A nanobody against an archaeal Toprim domain protein

The surface in question was a largely helical face of a Toprim domain-containing protein from a Candidatus Bathyarchaeota archaeon. Two helical stretches and nearby loops presented a mixture of basic, acidic and aliphatic side chains. Every structure and binding effect described here was computed, not measured.

Target sequence: MNLKRDREQAIAELSLLLREAEETVDTVLVEGARDVEALKSLGYRGQIEVISRHEAHTTLAEKVAERGGTVLILSDFDREGKRINREMLLLLESMGVRVEADMRRRIGRLMATLGTRAVEDLDNIAGI

Starting nanobody (VHH): EVQLVESGGGLVQAGGSLRLSCVASGIDIGLDELAWYRQPPGNERDWVATIILRQTEYADSVKGRFTVSRDNAKNTLYLQMNSLEPEDTATYYCWDDDEEIWGQGTLVTVSS

The two are predicted to dock like this:
């Protein structure tokens, strides 16, 4: 199998998921500014909020809940990022916010195909 | 030591039902993202279903026939499998995504 073609297919599928997110998700949460840049480079034009390491997660969840709508959590897919995902998921759902967990899972599977657990790597991997 | 142990597999005729269990020990599965995968004979491990909090998702091939659920008091993940088909024959594995651990699997054989 042509590895370059498999990577290109995964990148195309990721781009399609991000376009779907623009129509179904009101806020995307990421871990840092480089993740914001990566998502924007892949064409995501929706609202992105950063999960600051210096801000209590409850404070961020309250801000996101005031905005309302559906949230996609795109913390990284390493152990720390998965812990952040679970904590934010709990907080947001306790505040009545809908969280799009399936889209995160589908993105994670594509990122594994691309050989990364870090969202910030995606623009570099896609050749942008 | 953290372990996931599947049970409930066996031989069943097409159209039948089976309920798989995955009991966790050494951890509290609590709010973990949990999933079922299956590996048909001679094939790769395929995703079947995922549960996180109240949200569930299913592979297209099992939608409407399989139901994933959890009982946190028993520290157990379940897979209810109805309307079984021969193509459902596989070793079924539970996966705890937060802990990144697999169970050892339970074999389901669906005869026609």
């Amino acid at each position: 199998m042509n590895l370059k073609r498999d990577r290109e297919q995964a990148i195309a599928e990721l781009s399609l998921l991000l376009r779907e997110a623009e129509e179904t998700v009101d806020t995307v949460l990421v871990e840092g500014a480089r993740d914001v840049e990566a998502l924007k480079s892949l064409g995501y034009r929706g609202q992105i909020e950063v999960i600051s390491r210096h801000e209590a997660h409850t404070t961020l969840a309250e801000k996101v809940a005031e905005r309302g709508g559906t949230v996609l959590i795109l913390s990284d897919f390493d152990r720390e990022g998965k812990r952040i995902n679970r904590e934010m998921l709990l907080l947001l759902e306790s505040m009545g916010v809908r969280v799009e967990a399936d889209m995160r899972r589908r993105i994670g599977r594509l990122m594994a195909t691309l050989g990364t657990r870090a969202v910030e790597d995606l623009d570099n991997i896609a050749g942008i | 030591e953290v372990q996931l142990v599947e049970s409930g597999g066996g031989l069943v005729q097409a159209g039948g039902s089976l309920r798989l269990s995955c009991v966790a020990s050494g951890i509290d599965i609590g709010l973990d993202e949990l999933a079922w995968y299956r590996q048909p004979p001679g094939n790769e491990r395929d995703w079947v279903a995922t549960i996180i909090l109240r949200q569930t998702e299913y592979a297209d091939s099992v939608k409407g026939r399989f139901t994933v659920s959890r009982d946190n008091a028993k520290n157990t993940l379940y897979l209810q499998m109805n309307s079984l088909e021969p193509e459902d024959t596989a070793t079924y594995y539970c996966w705890d995504d937060d802990e990144e651990i697999w169970g050892q699997g339970t074999l389901v054989t669906v005869s026609s």

Residues are numbered sequentially along each chain, without an antibody numbering scheme. In each round, a script made mutations in the baseline, meaning the best binder so far. The first baseline was the starting nanobody, which could not be placed on the target with confidence.

Round 1. With p.Leu31Glu in CDR1, p.Thr50Ile in CDR2 and p.Asp98Asn in CDR3, predicted binding was worse than the baseline's. Neither design docked reliably, so there were no contacts to compare, and the three mutations could not be judged separately.

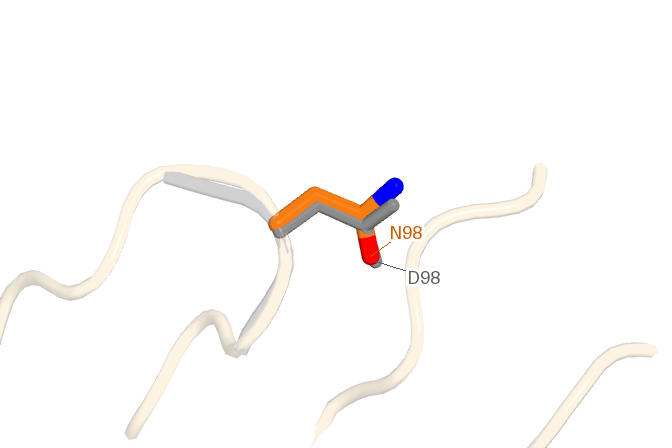
The binder's p.Asp98Asn, with the old binder laid onto the new pose and no target residue near enough to draw; close-ups show old side chains gray, new ones orange and target residues blue. Throughout, dashed lines are the polar contacts of just the one model drawn; the text follows the consensus of the predictions, so the two can differ.

Round 2. The effect of p.Glu100Arg in CDR3 was to reduce predicted target engagement. Reversing the charge made an acidic loop less negative, which may have suited a partly basic surface poorly, but no dependable pose supported that reading.

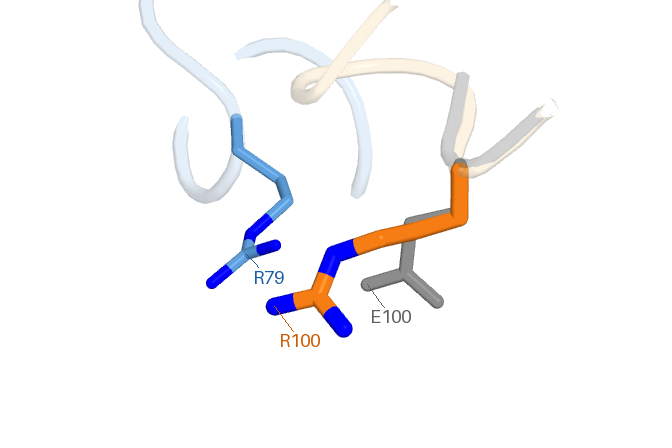
The binder's p.Glu100Arg near target Arg79, with the old binder laid onto the new pose.

Round 3. Making p.Glu33Trp in CDR1 gave what was predicted to be a poorer binder. A large indole replaced a flexible carboxylate, and with the placement still uncertain, lost charge could not be told from added bulk.

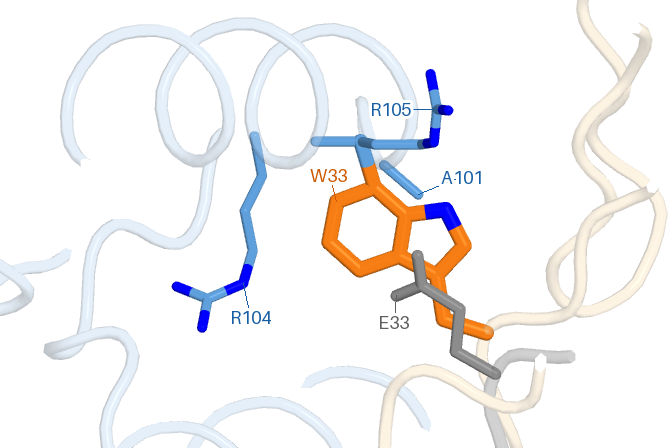
The binder's p.Glu33Trp with target Ala101, Arg104 and Arg105.

Round 4. By the model's reckoning, the CDR2 variant p.Leu53Lys was a weaker binder than the baseline. It traded a hydrophobic side chain for a charged one that is costly to bury, although no trustworthy contacts showed whether burial was involved.

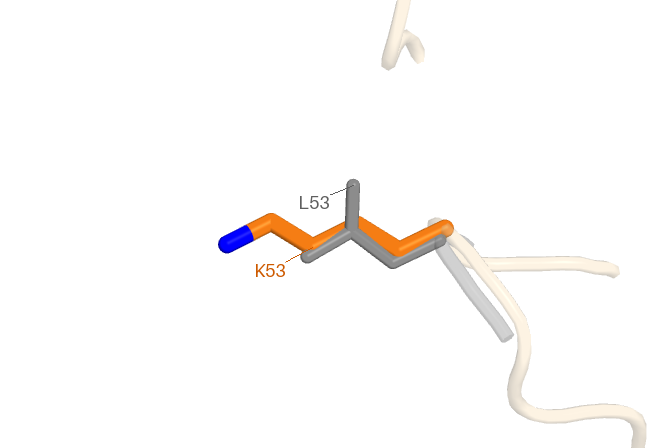
The binder's p.Leu53Lys, with the old binder laid onto the new pose and no target residue within drawing range.

Round 5. The predicted grip of the p.Glu99Thr variant was about as tight as before. This CDR3 position seemed able to spare its charge, at least while the pose remained unresolved. The baseline stayed as it was.

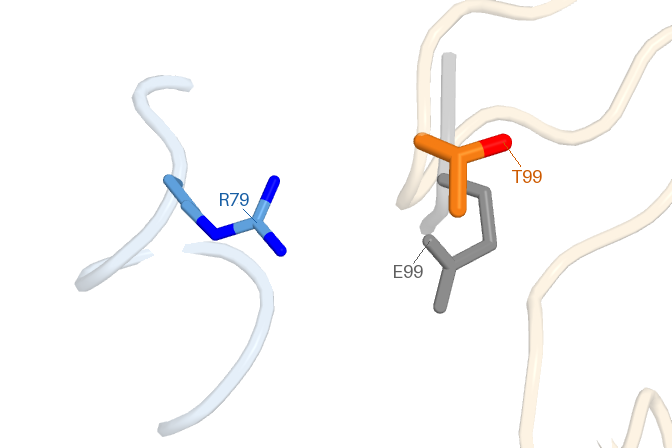
The binder's p.Glu99Thr with target Arg79.

Round 6. After p.Asp32Ile, p.Ile52Val and p.Asp97Glu, one in each CDR, modelled binding moved downward. The first exchanged an acid for a hydrocarbon, the second removed a carbon and the third added one. No convincing complex emerged to show which mattered.

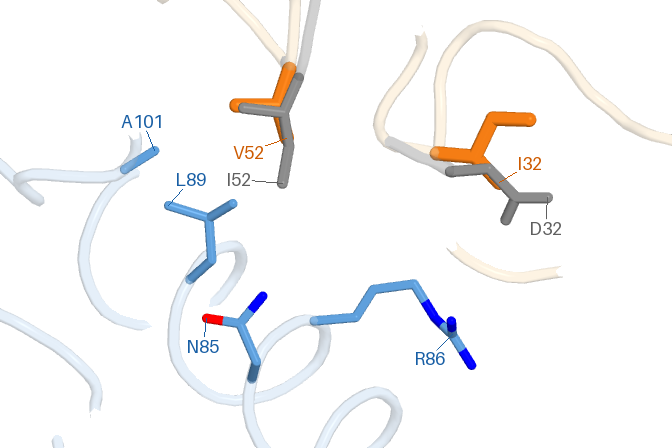
The binder's p.Ile52Val and p.Asp32Ile with target Asn85, Arg86, Leu89 and Ala101.

Round 7. With p.Asp32Glu in CDR1, predicted binding was on par with the baseline. Extending the acid by one methylene kept its charge and left the docking just as uncertain, and the mutation was not retained.

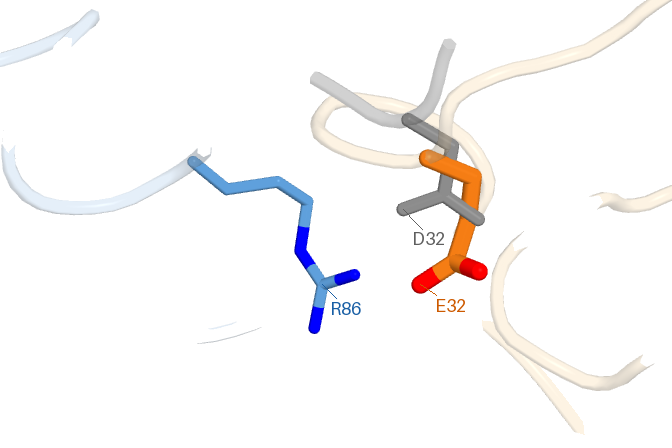
The binder's p.Asp32Glu with target Arg86.

Round 8. Together, p.Asp32Leu, p.Leu53Gly and p.Asp97Gly reduced predicted engagement. The two glycines removed side chains and probably loosened CDR2 and CDR3, but without a settled pose the loss could not be traced to any one site.

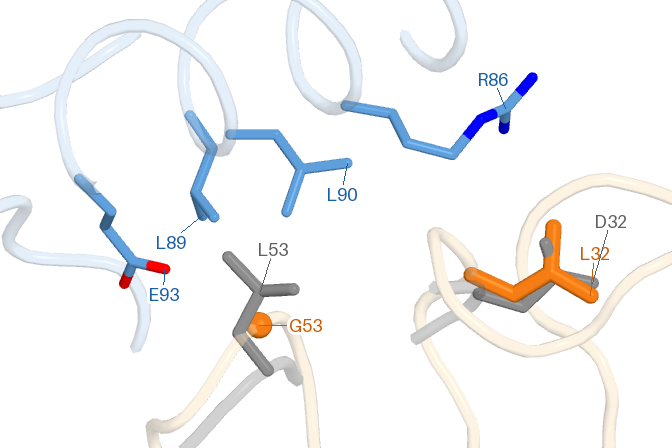
The binder's p.Leu53Gly and p.Asp32Leu with target Arg86, Leu89, Leu90 and Glu93.

Round 9. Combining p.Asp32Glu, p.Thr50Ser and p.Leu53Pro gave a likely poorer binder in the prediction. Since Glu32 had been neutral alone, suspicion fell on the two CDR2 mutations, though again there was no reliable interface to inspect.

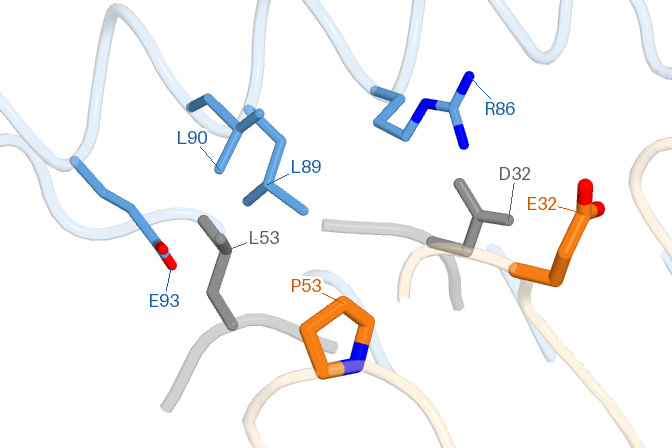
The binder's p.Leu53Pro and p.Asp32Glu with target Arg86, Leu89, Leu90 and Glu93.

Round 10. The p.Glu33Asp variant was computed to bind more weakly than the baseline. Its placement was ambiguous, so contacts offered no explanation. With both tryptophan and aspartate faring worse, this CDR1 position may have needed glutamate's particular combination of reach and charge.

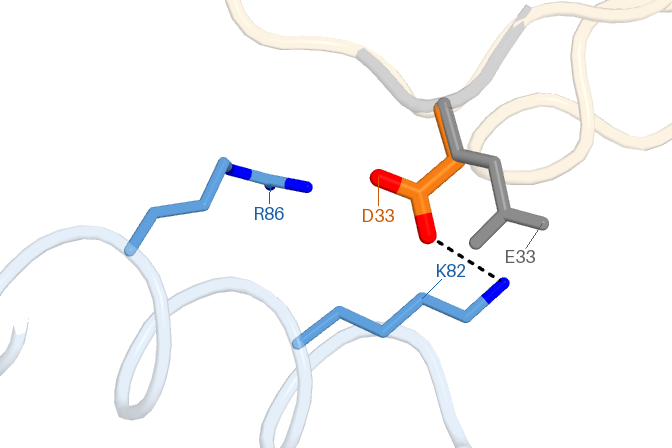
The binder's p.Glu33Asp near target Lys82 and Arg86, with the old binder laid onto the new pose.

Round 11. With p.Asp32His, the predicted grip was tighter than before, and this variant became the baseline. The nanobody now settled into a credible pose, in which His32 only grazed the target's Arg86. So marginal a contact hardly explained the gain; the imidazole may instead have influenced the shape of CDR1.

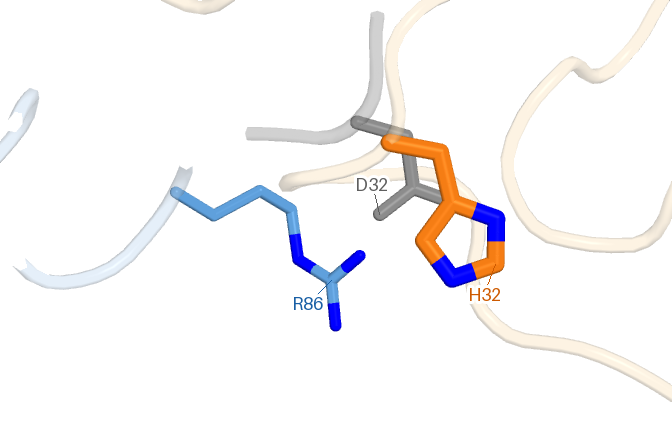
The binder's p.Asp32His with target Arg86.

Round 12. After p.Glu99Asp, modelled binding moved neither up nor down to speak of, and the baseline was kept. Glu99 had just brushed the target's Arg79, whereas Asp99 formed a salt bridge with it. An exposed ion pair often gains little over hydration of its separate charges, and with threonine also neutral earlier, this position looked peripheral.

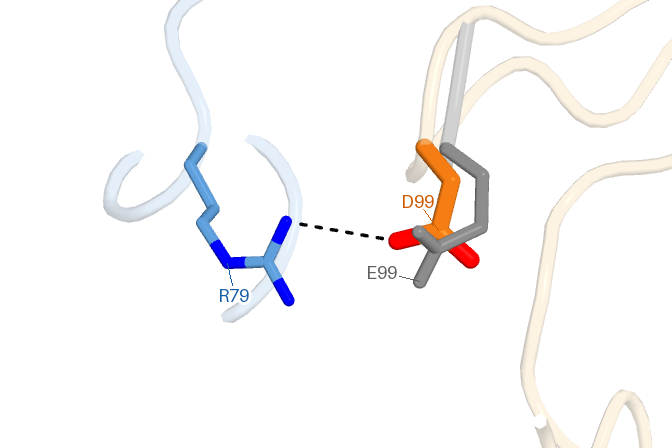
The binder's p.Glu99Asp with target Arg79.

Round 13. With p.Glu33Lys, p.Glu57Asp and p.Asp97Gly, predicted binding was far worse than the baseline's, and the pose was no longer reliable. The binder's Glu33 had lightly touched target Arg105, where a lysine could be repelled. Glu57 had lain against target Asp102, a pairing of like charges that aspartate would not relieve. Asp97 had held target Lys82 through a salt bridge and a backbone hydrogen bond, and glycine could not supply the charge. Any of these could have contributed.

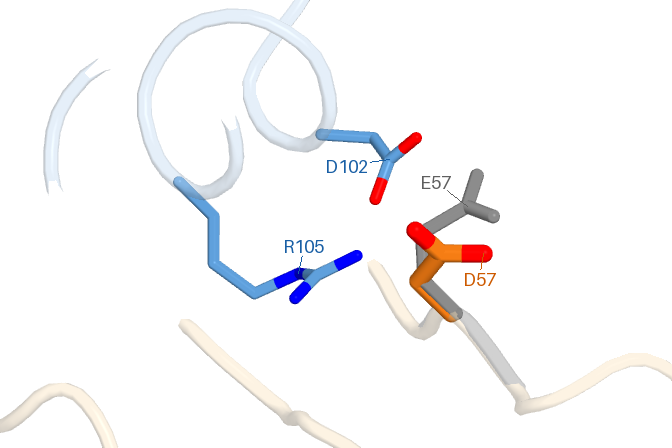
The binder's p.Glu57Asp near target Asp102 and Arg105, with the variant laid onto the earlier design's pose.

Round 14. Introducing p.Gln55Val, p.Asp97Gly and p.Asp98Thr sharply reduced predicted engagement and left the docking undefined. In CDR2, Gln55 had hydrogen-bonded to the target's Glu93 and to the backbone of its Val99, which a valine side chain cannot do. In CDR3, Asp97 had paired with target Lys82, while Asp98 had rested against target Arg86 and formed a salt bridge with it. Losing these polar anchors together plausibly explained the collapse, though their individual shares were unknown.

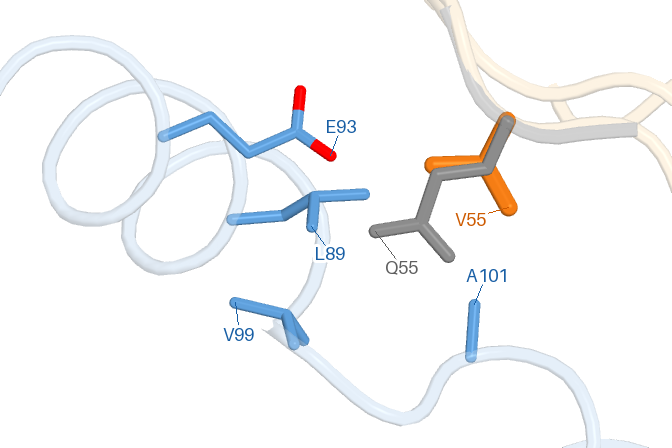
The binder's p.Gln55Val near target Leu89, Glu93, Val99 and Ala101, with the variant laid onto the earlier design's pose.

Round 15. The p.Asp98Gln variant was predicted to be about as good as the baseline, which stayed in place. The salt bridge to target Arg86 gave way to a hydrogen bond, and Gln98 also lay against the target's Lys82 and Arg86 and hydrogen-bonded to the backbone of its Arg79. These contacts apparently compensated for the lost charge.

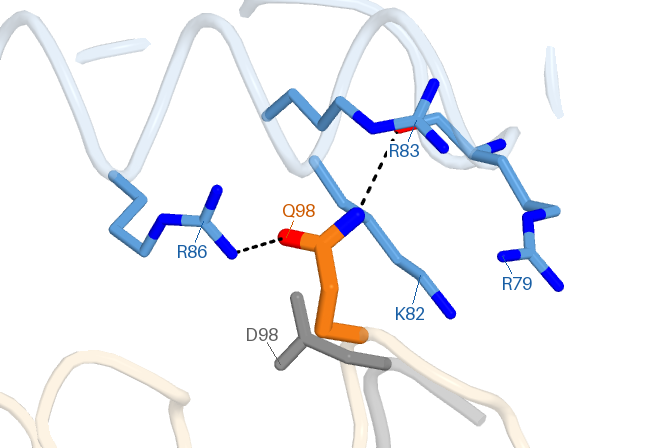
The binder's p.Asp98Gln with target Arg79, Lys82, Arg83 and Arg86.

Round 16. By the model's reckoning, p.Ile52Pro made a far weaker binder. Ile52 had packed against the target's helical Leu89, and the proline variant had no dependable pose. Proline has less reach, lacks an amide hydrogen and restricts the backbone, so it may have both removed that packing and distorted CDR2.

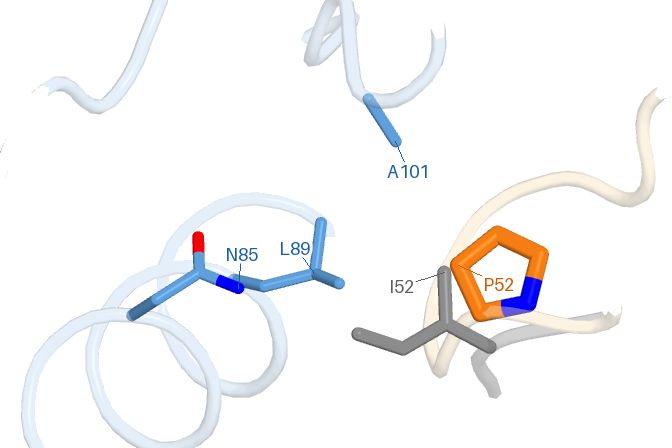
The binder's p.Ile52Pro near target Asn85, Leu89 and Ala101, with the variant laid onto the earlier design's pose.

Round 17. The predicted grip of the p.Glu57Leu variant was far tighter than before, and it became the baseline. Glu57 had pressed its negative charge close to the target's Asp102. Leu57 kept contact with that residue and also packed against target Ala101, so the gain probably came from exchanging repulsion for a snug nonpolar fit. Elsewhere, the binder's Asp98 stopped packing against target Arg86.

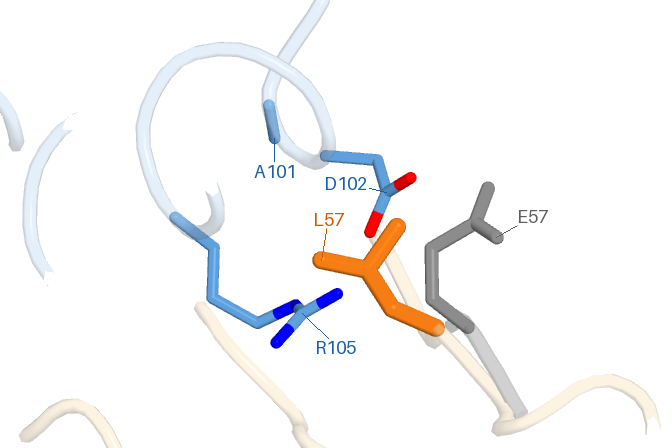
The binder's p.Glu57Leu with target Ala101, Asp102 and Arg105.

Round 18. After p.Leu57Trp, modelled binding moved steeply downward. Leucine had fitted against the target's Ala101 and Asp102, but with tryptophan the nanobody could no longer be positioned reliably. Hydrophobicity alone was evidently insufficient, and the indole was probably too large for the space.

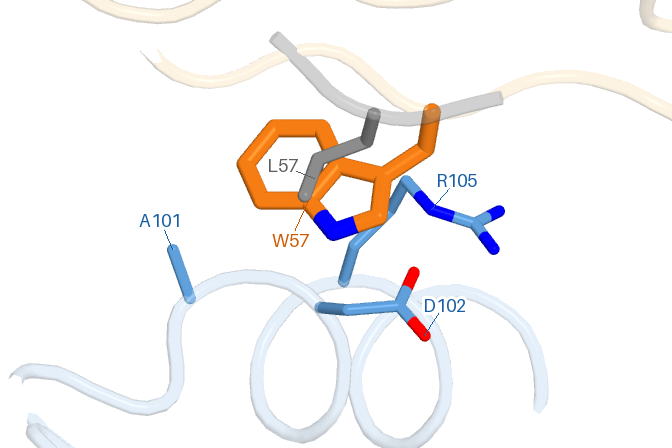
The binder's p.Leu57Trp with target Ala101, Asp102 and Arg105.

Round 19. With p.Ile29Val, p.Leu31Phe and p.Leu53Ile, predicted binding was better than the baseline's, and all three were carried forward. Position 29 made no persistent target contact with either side chain. Leu31 had only skimmed target Arg86, whereas Phe31 made a backbone hydrogen bond to it. Ile53 packed against the target's Leu89 and Leu90, as leucine had, and the binder's Asp98 regained its packing against target Arg86. A better seating around that arginine may have helped, but no single mutation could be credited.

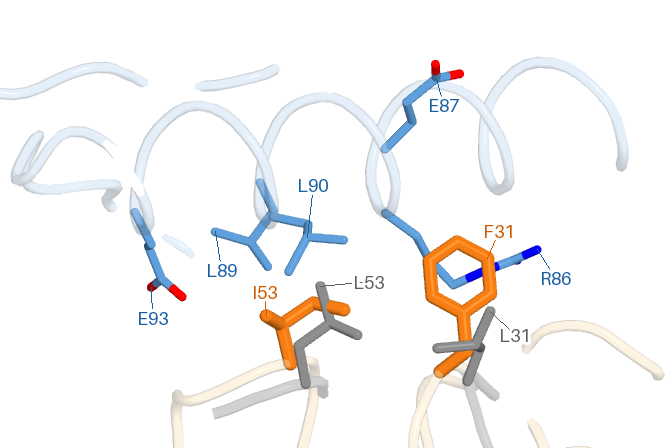
The binder's p.Leu53Ile and p.Leu31Phe with target Arg86, Glu87, Leu89, Leu90 and Glu93.

The best design overall came from round 19 and carried p.Ile29Val, p.Leu31Phe, p.Asp32His, p.Leu53Ile and p.Glu57Leu. It was predicted to bind far better than the start, through a confidently modelled interface.

Final nanobody: EVQLVESGGGLVQAGGSLRLSCVASGIDVGFHELAWYRQPPGNERDWVATIIIRQTLYADSVKGRFTVSRDNAKNTLYLQMNSLEPEDTATYYCWDDDEEIWGQGTLVTVSS

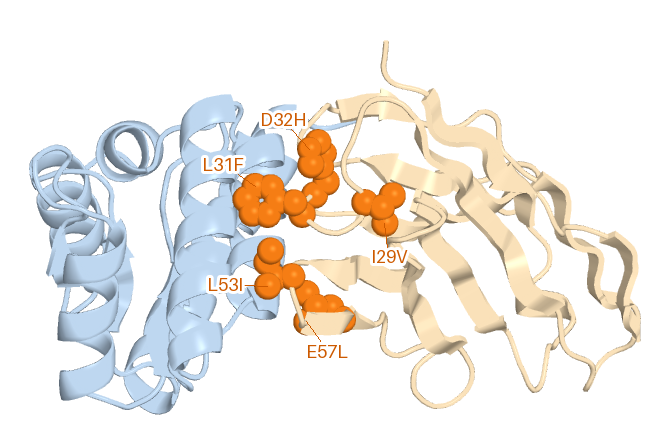
The whole final complex, with the target pale blue, the binder pale orange and side chains that differ from the start as orange spheres.

The predictions favored aliphatic side chains in CDR2, with Ile52 and Ile53 covering the target's Leu89 and, for Ile53, Leu90. Position 57 did best with a medium-sized, uncharged leucine against target Ala101 and Asp102. Polar contacts bordered this packing: the binder's Arg54 hydrogen-bonded to the backbone of target Glu93, and Gln55 to Glu93 and the Val99 backbone. Framework Trp47, never varied, lay against target Arg105.

The target's basic residues were met by an acidic CDR3, with Asp97 paired to target Lys82, Asp98 to Arg86, and Glu100 to Lys82 and Arg117. Glutamine served about equally well at binder position 98, and position 99 was permissive. In CDR1, the predictions preferred histidine at 32 and glutamate at 33, for reasons the contacts left open, while Phe31 engaged target Arg86 through a backbone bond. They argued against an acid or a bulky indole at binder position 57, proline at 52, lysine at 53, arginine at 100, and removing several polar anchors at once.